Side-chain replacements in a minibinder against ribosomal protein uS4

The target is uS4 from Planctomycetota, an RNA-binding protein of the small ribosomal subunit. Its site spans several helices and loops, where basic and polar side chains lie beside a small hydrophobic patch.

Target sequence: MARYTGPKARINRRLGTMLYETAGAARAMDRRPQPPGMHTRGRRPSNYGAALMEKQKIKHYYGLGERQLRRYFENVGRKSGNTGELLLLMCERRLDNVVRRVGFTKTRPQARQGITHGHFRVNGVKVTKPGYMLRAGDLIEVRGRENLKNLYRGVIANSPPDGLDWVSFDSETLRATVLSLPGAVDISLPVDANSVVEFLSR

Starting binder, 85 residues: GEIEEIKEEIEELIEEILDAANKIKKYLELIEEAAFNKYGESREERIELIEQYTVQVIWNVELFKFTTLELILKIKELEEALRRQ

Here is the predicted structure of the unmutated complex.
């Protein structure tokens, strides 16, 4: 039997920032109209509400909009294999996720902001899209301005990495190299991705 | 030309400063909400939220300071470029 006891606490311990993102997302949801399934007349199975929550976990953890999540879903739906797993692997390949996980920043919102402010290059080219999909062999670096490098040296000193095996990170040179694409063991968000795939398939 | 490129960079830096300032405001408001228990979180959850939001405030203050200094340097670069015309 699959267990989800204490999923919030486990996520927070492993990620250091997940409670922050999850709580902020929960507050935003509480202020917005309730999810469609909660306003629907008649009883709905608890599986619908659970699947919606798993979807919201993915979106808020990785910083995805509904359109982006659905585009990822459609992309992986054409491939053989576990669709839920493939969806999360696409999310793990995002530049903002990797910038956070290697420890350039303490949180994913910090990573997104640094990227949109043009602080990073991929293969020598400035990339401002947080959702840039990294490939094996990609070189991520802080731009060459010394003041910008000093900003990140200060952040890195207090940014514990997540133990990312598929990316090599050199904090002295402020460079990260994508060694390989992530596999299932590299997924950092414990979530029931298959229930989200069922939800999106409808 | 050189002057138009410098002006575009100045405009980008201004937008980045405003973004950092807006984020400072956002996270200070979230700290206030958690401190006053607006959403009924537990005491432990509220403490954790305040700690995490404070990290974001500190980051955005440093980002605001850094970006403002970059803007000042770019303005000096614009002055020098105008004098070379």
């Amino acid at each position: 039997m699959a267990r989800y006891t204490g999923p919030k606490a486990r996520i927070n311990r492993r990620l250091g920032t997940m409670l922050y993102e999850t709580a902020g997302a929960a507050r935003a949801m509480d202020r917005r109209p309730q999810p469609p399934g909660m306003h629907t007349r008649g009883r709905r199975p608890s599986n619908y509400g659970a699947a919606l929550m798993e979807k919201q976990k993915i979106k808020h953890y990785y910083g995805l909009g509904e359109r982006q999540l659905r585009r990822y879903f459609e992309n992986v739906g054409r491939k053989s294999g576990n669709t839920g797993e493939l969806l999360l692997l696409m999310c793990e390949r995002r530049l903002d996720n990797v910038v956070r996980r290697v420890g350039f920043t303490k949180t994913r919102p910090q990573a997104r902001q640094g990227i949109t402010h043009g602080h990073f290059r991929v293969n020598g080219v400035k990339v401002t899209k947080p959702g840039y999909m990294l490939r094996a062999g990609d070189l991520i670096e802080v731009r060459g301005r010394e003041n910008l490098k000093n900003l990140y040296r200060g952040v890195i000193a207090n940014s514990p990495p997540d133990g990312l095996d598929w990316v090599s990170f050199d904090s002295e040179t402020l460079r990260a190299t994508v060694l390989s694409l992530p596999g299932a063991v590299d997924i950092s968000l414990p979530v029931d991705a298959n229930s989200v795939v069922e939800f999106l398939s409808r | 030309g050189e002057i138009e490129e410098i002006k575009e960079e100045i405009e980008e830096l201004i937008e980045e400063i405003l973004d950092a300032a807006n984020k400072i405001k956002k996270y200070l408001e979230l700290i206030e909400e958690a401190a006053f228990n607006k959403y009924g979180e537990s005491r432990e959850e509220r403490i954790e939220l305040i700690e995490q939001y404070t990290v974001q405030v500190i980051w955005n203050v440093e980002l605001f300071k850094f970006t403002t200094l970059e803007l000042i340097l770019k303005i000096k670069e614009l002055e020098e470029a105008l004098r070379r015309q």

The starting binder meets the target mainly through helix 2, with further contacts from helix 1 and the connecting loop. All structures and effects on binding described here are inferred by computation, and none is measured. Each mutant is made from and compared with the reference, meaning the best design so far, and its replacements are carried forward only where stated.

(1) V55W is predicted to weaken binding greatly. Val55, on binder helix 2, rests against target Lys106, whereas the mutant cannot be placed reliably. The indole is probably too large for the space that valine fills.

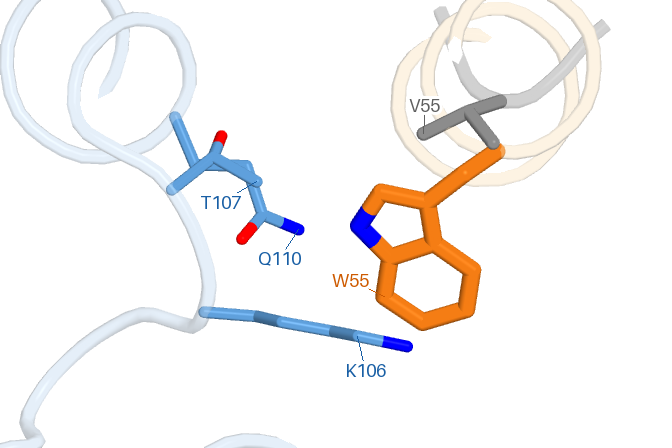
V55W, with the old side chain gray, the new one orange, and target Lys106, Thr107 and Gln110 blue. These views use one predicted model apiece and draw its polar contacts as dashes; the description keeps to bonds found in a majority of the models.

(2) E12K with L63Y scores far below the reference. Binder Glu12 only grazes target Lys126, while Leu63 lies against target Gln113 and His117. No dependable binding mode emerges for the mutant. Crowding by tyrosine is plausible, but its effect cannot be separated from that of the charge reversal.

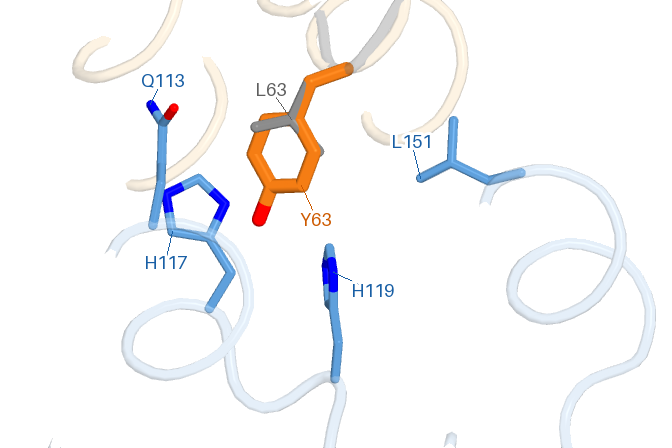
L63Y laid onto the earlier pose, with target Gln113, His117, His119 and Leu151.

(3) L30R gives a predicted loss. Neither side chain at this helix 1 position keeps a contact with the target, although the binder shifts. The contacts do not explain the result.

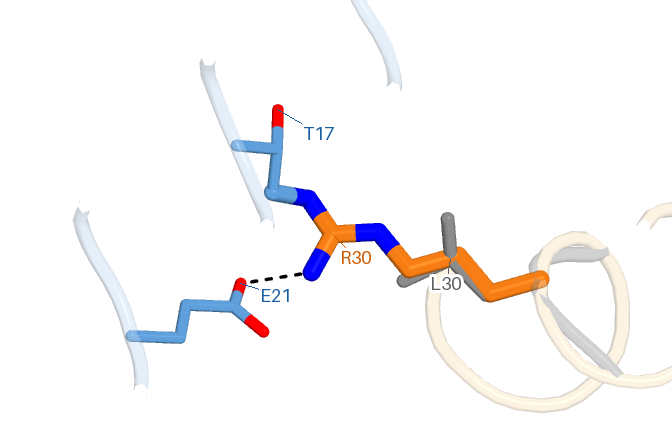
L30R near target Thr17 and Glu21, with the old binder laid onto the new pose.

(4) With D19N, predicted binding is much weaker. Asp19 on binder helix 1 hydrogen-bonds to target Gln113 and His117, and the mutant has no well-defined placement. Because asparagine is nearly the same size, the loss suggests a need for the carboxylate's charge or its two acceptor oxygens.

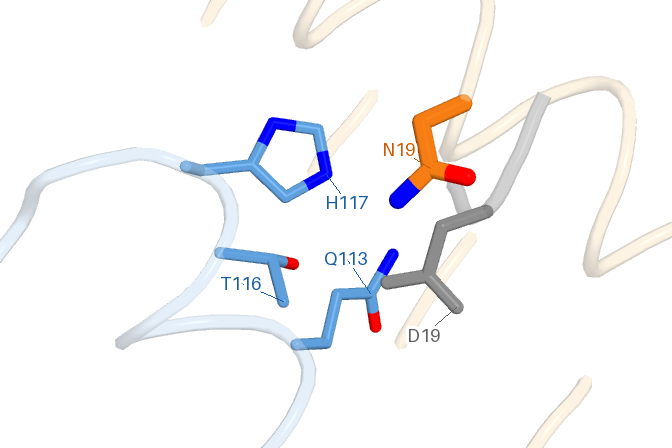
D19N beside target Gln113, Thr116 and His117.

(5) Q52E is predicted to strengthen binding and becomes the reference. This helix 2 residue moves from target Thr17 and Tyr20 to Lys8 and Thr22 as the binder shifts. Binder Glu16 and Gln56 gain hydrogen bonds to target His119 and Gln110, respectively, and binder Glu45 forms a salt bridge with target Arg13. Meanwhile, binder Leu63 leaves target His117, and binder Phe66 leaves target Leu148. The benefit may owe more to this rearrangement than to any contact of the glutamate itself.

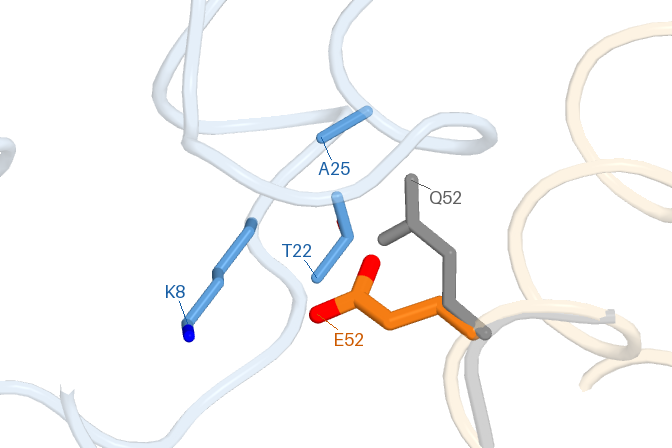
Q52E near target Lys8, Thr22 and Ala25, with the old binder laid onto the new pose.

(6) Q56E with E70D scores above the reference, and both helix 2 replacements join Q52E in the new reference. Binder Glu56 keeps the glutamine's hydrogen bonds to target Thr107 and Gln110 and now also packs against both. Where Glu70 merely leans on target Arg145, the shorter Asp70 forms a salt bridge, while retaining the hydrogen bond to target Asn147. The binder shifts, bringing its Asp70 and Leu69 against that asparagine. Better-seated carboxylates may explain the gain, but neither replacement is tested alone.

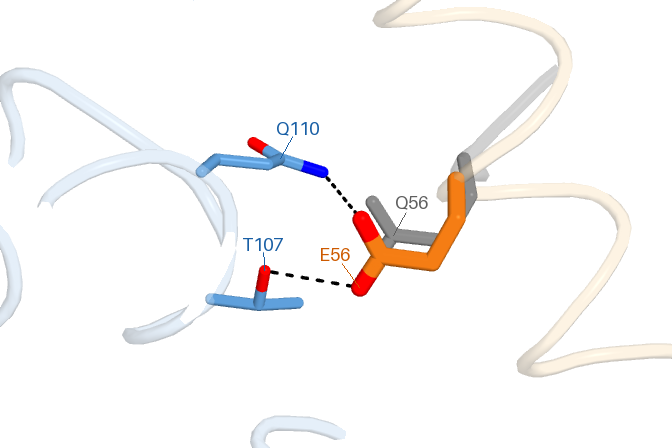
Q56E beside target Thr107 and Gln110.

(7) W59K brings a large predicted loss. Trp59, on binder helix 2, contacts target Thr105, Gln110, Leu151, Tyr152 and Val155 and hydrogen-bonds to Gln113. The lysine mutant finds no reliable position, perhaps because it puts a flexible, charged chain where a flat ring covers hydrophobic surface.

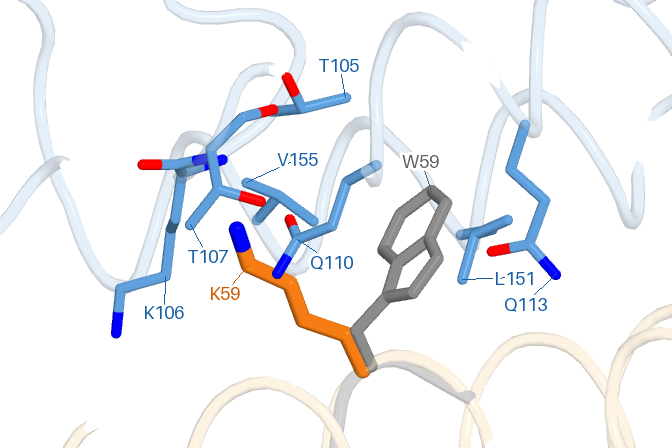
W59K laid onto the earlier pose, with target Thr105, Gln110, Gln113, Leu151 and Val155.

(8) K38E with W59H leaves predicted binding about the same. Binder loop residue 38 has no lasting target contact in either form. His59 keeps only target Gln110 of the tryptophan's partners, adding a hydrogen bond to it, and in the shifted complex binder Glu48 pairs with target Arg31. A smaller, largely neutral ring may serve where lysine does not, though K38E could be offsetting a cost.

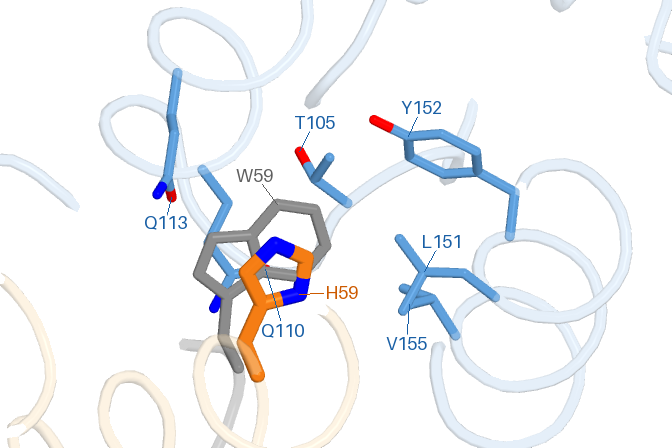
W59H among target Gln110, Gln113, Leu151, Tyr152 and Val155.

(9) E15I scores level with the reference. Glu15 on binder helix 1 just brushes target His117, and isoleucine has no regular partner. The binder shifts and its Lys23 settles against target Gln113, without evident benefit.

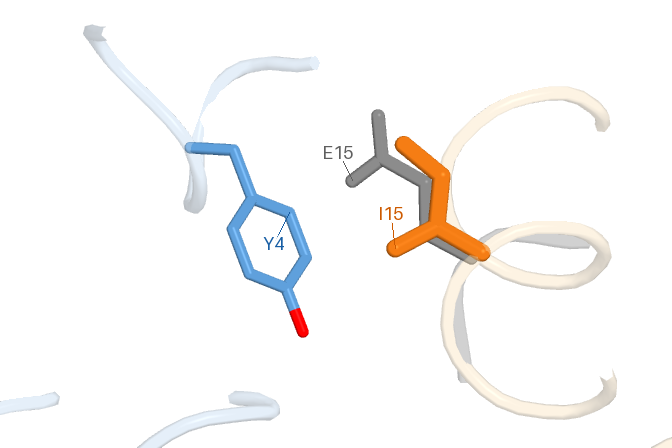
E15I and target Tyr4, with the old binder laid onto the new pose.

(10) E15L with E48V makes little difference to predicted binding. Binder Leu15 gives up the faint contact with target His117. On helix 2, valine removes Glu48's salt bridge to target Arg27 and scarcely reaches that residue after the binder moves. The bridge appears dispensable, as ion pairs exposed to water often are.

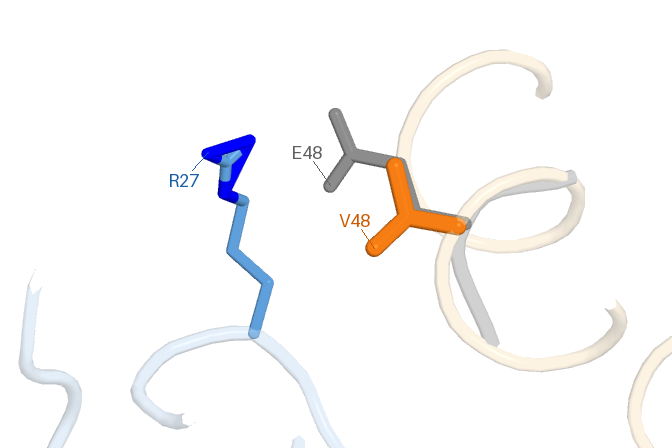
E48V and target Arg27, with the old binder laid onto the new pose.

(11) Predicted binding is essentially unchanged by F66Y. Both rings at this helix 2 position lie against target Asn147, Asn150 and Leu151, and the added hydroxyl gains no hydrogen bond to the target.

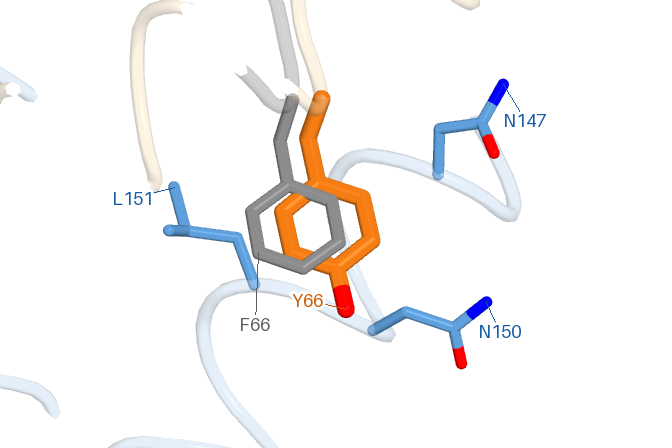
F66Y beside target Asn147, Asn150 and Leu151.

(12) K23M scores about the same as the reference. Lysine and methionine at this helix 1 position both only skim target Gln113. The binder shifts and its Glu16 stops packing against target His119, at no apparent net cost.

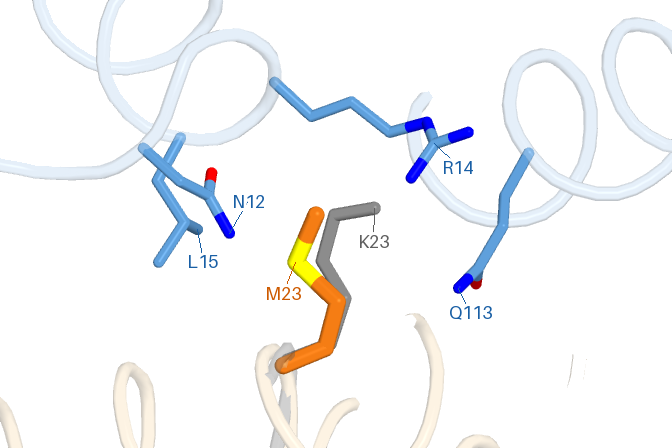
K23M with target Asn12, Arg14, Leu15 and Gln113, the old binder laid onto the new pose.

(13) E33D with D70M is predicted to weaken binding sharply. Binder residue 33 has no steady partner before or after. Methionine loses Asp70's bonds to target Arg145 and Asn147 and lies instead against target Gln113, His117 and His119, in a different binding mode. Loss of a polar anchor is a likely cause, although E33D may contribute.

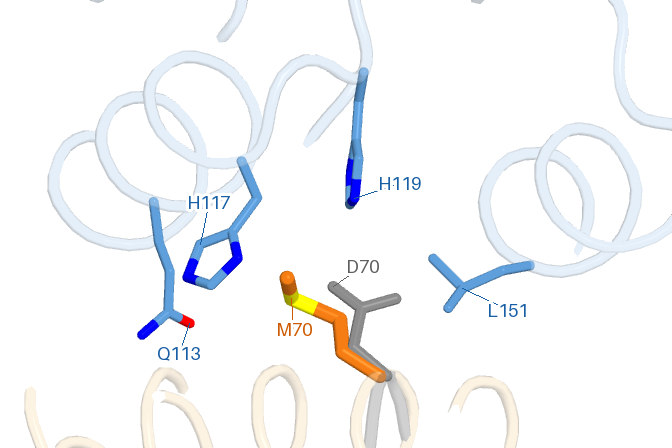
D70M near target Gln113, His117 and His119, with the old binder laid onto the new pose.

(14) E52L is predicted to be neutral. In the current reference, binder Glu52 hydrogen-bonds to and packs against target Thr22; leucine, in a shifted complex, makes only glancing contact with target Glu21. Despite the earlier gain from Q52E, a negative charge here seems unnecessary in this background.

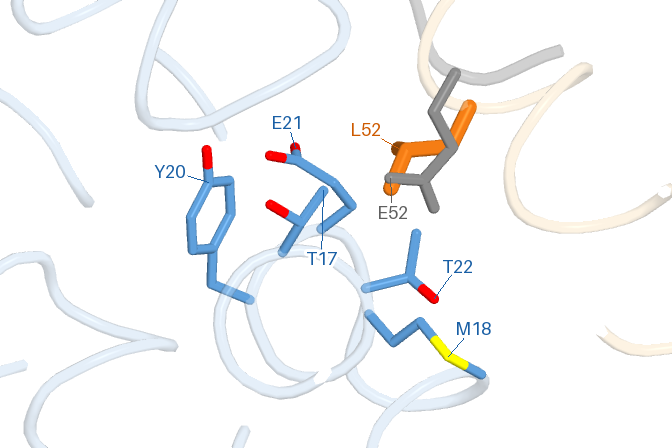
E52L near target Thr17, Tyr20, Glu21 and Thr22.

(15) F66N yields neither a clear predicted gain nor a loss. Asparagine keeps the ring's contacts with target Asn147 and Leu151 but not Asn150. As the binder shifts, its Glu48 pairs with target Arg31 and its Asp70 packs against target Arg145, which may compensate for the smaller side chain.

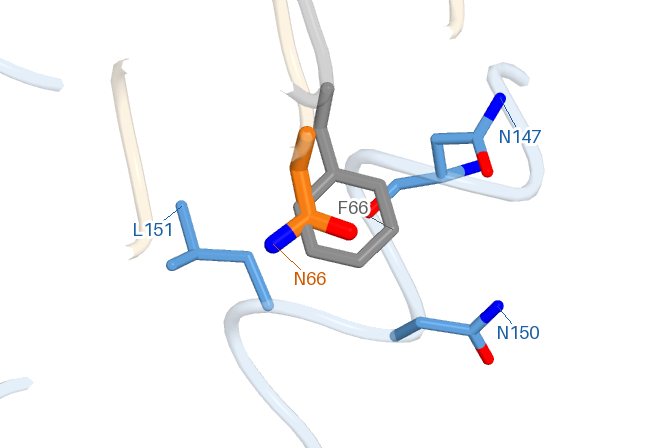
F66N beside target Asn147, Asn150 and Leu151.

(16) With E56R and N60V together, predicted binding is far weaker. Arginine trades Glu56's hydrogen bonds to target Thr107 and Gln110 for contact with target Pro7, and valine cannot reproduce Asn60's hydrogen bond to target Gln113. In the shifted complex, binder Val55 and Trp59 lose target Lys106 and Thr105, respectively. New contacts from binder Glu12 to target Arg143 and binder Lys23 to target Gln113 do not make up the difference. The central polar network is probably disrupted, but the share of each replacement is unknown.

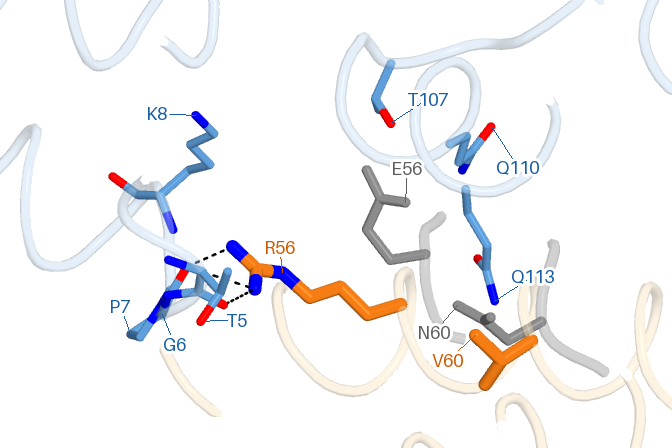
E56R and N60V with target Pro7, Thr107, Gln110 and Gln113.

(17) K26L with E33L scores on a par with the reference. The binder shifts, but neither helix 1 position holds a target contact before or after, so the leucines appear to add nothing to the interface.

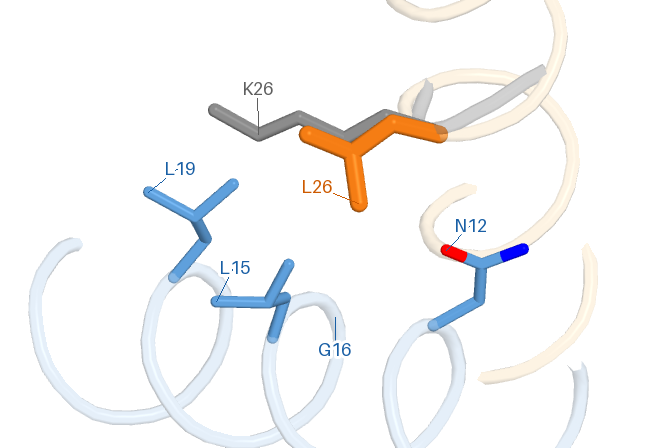
K26L near target Asn12, Leu15 and Leu19, with the old binder laid onto the new pose.

(18) Y39D with L73Y has no appreciable effect on predicted binding. Tyr39 in the binder loop rests on target Arg13, whereas aspartate hardly reaches target Arg10 in the shifted complex. On helix 2, tyrosine loses Leu73's marginal contact with target Asn147. Both positions seem peripheral.

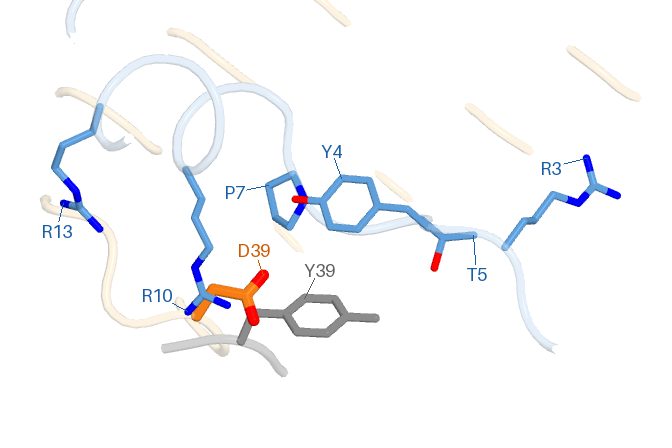
Y39D near target Arg3, Tyr4, Arg10 and Arg13.

The best design overall is mutant 6, which carries Q52E, Q56E and E70D. Its predicted binding is far stronger than that of the start, and its interface is modelled with confidence.

Final sequence: GEIEEIKEEIEELIEEILDAANKIKKYLELIEEAAFNKYGESREERIELIEEYTVEVIWNVELFKFTTLDLILKIKELEEALRRQ

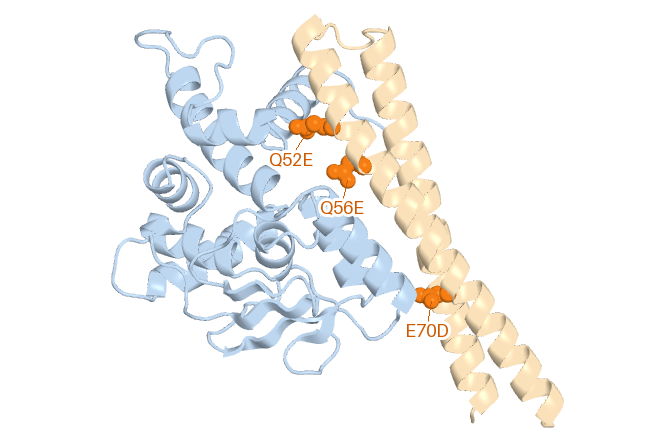
The final complex, with the target pale blue, the binder pale orange and side chains that differ from the start as orange spheres.

The predictions favor a binder that offers carboxylates and other hydrogen-bonding groups to the target's polar residues. These are binder Asp19 facing target Gln113 and His117, binder Glu56 facing target Thr107 and Gln110, binder Asn60 facing target Gln113, and binder Asp70 facing target Arg145 and Asn147. The evidence is most direct for Asp19, since the others are changed only in pairs.

Among these polar contacts, the favored binder has a compact side chain at 55, leucine at 63 and a ring at 59, where tryptophan covers target Leu151, Tyr152 and Val155 and histidine is tolerated alongside K38E. Binder position 52 accepts glutamate or leucine, and 66 accepts phenylalanine, tyrosine or asparagine. Hydrophobic replacements at binder positions 15, 23, 26, 33 and 48 bring no predicted gain.

The predictions argue against tryptophan at binder position 55, asparagine at 19, lysine at 59 and arginine at 30. On the less certain evidence of paired replacements, they also disfavor tyrosine at 63, arginine at 56, valine at 60 and methionine at 70.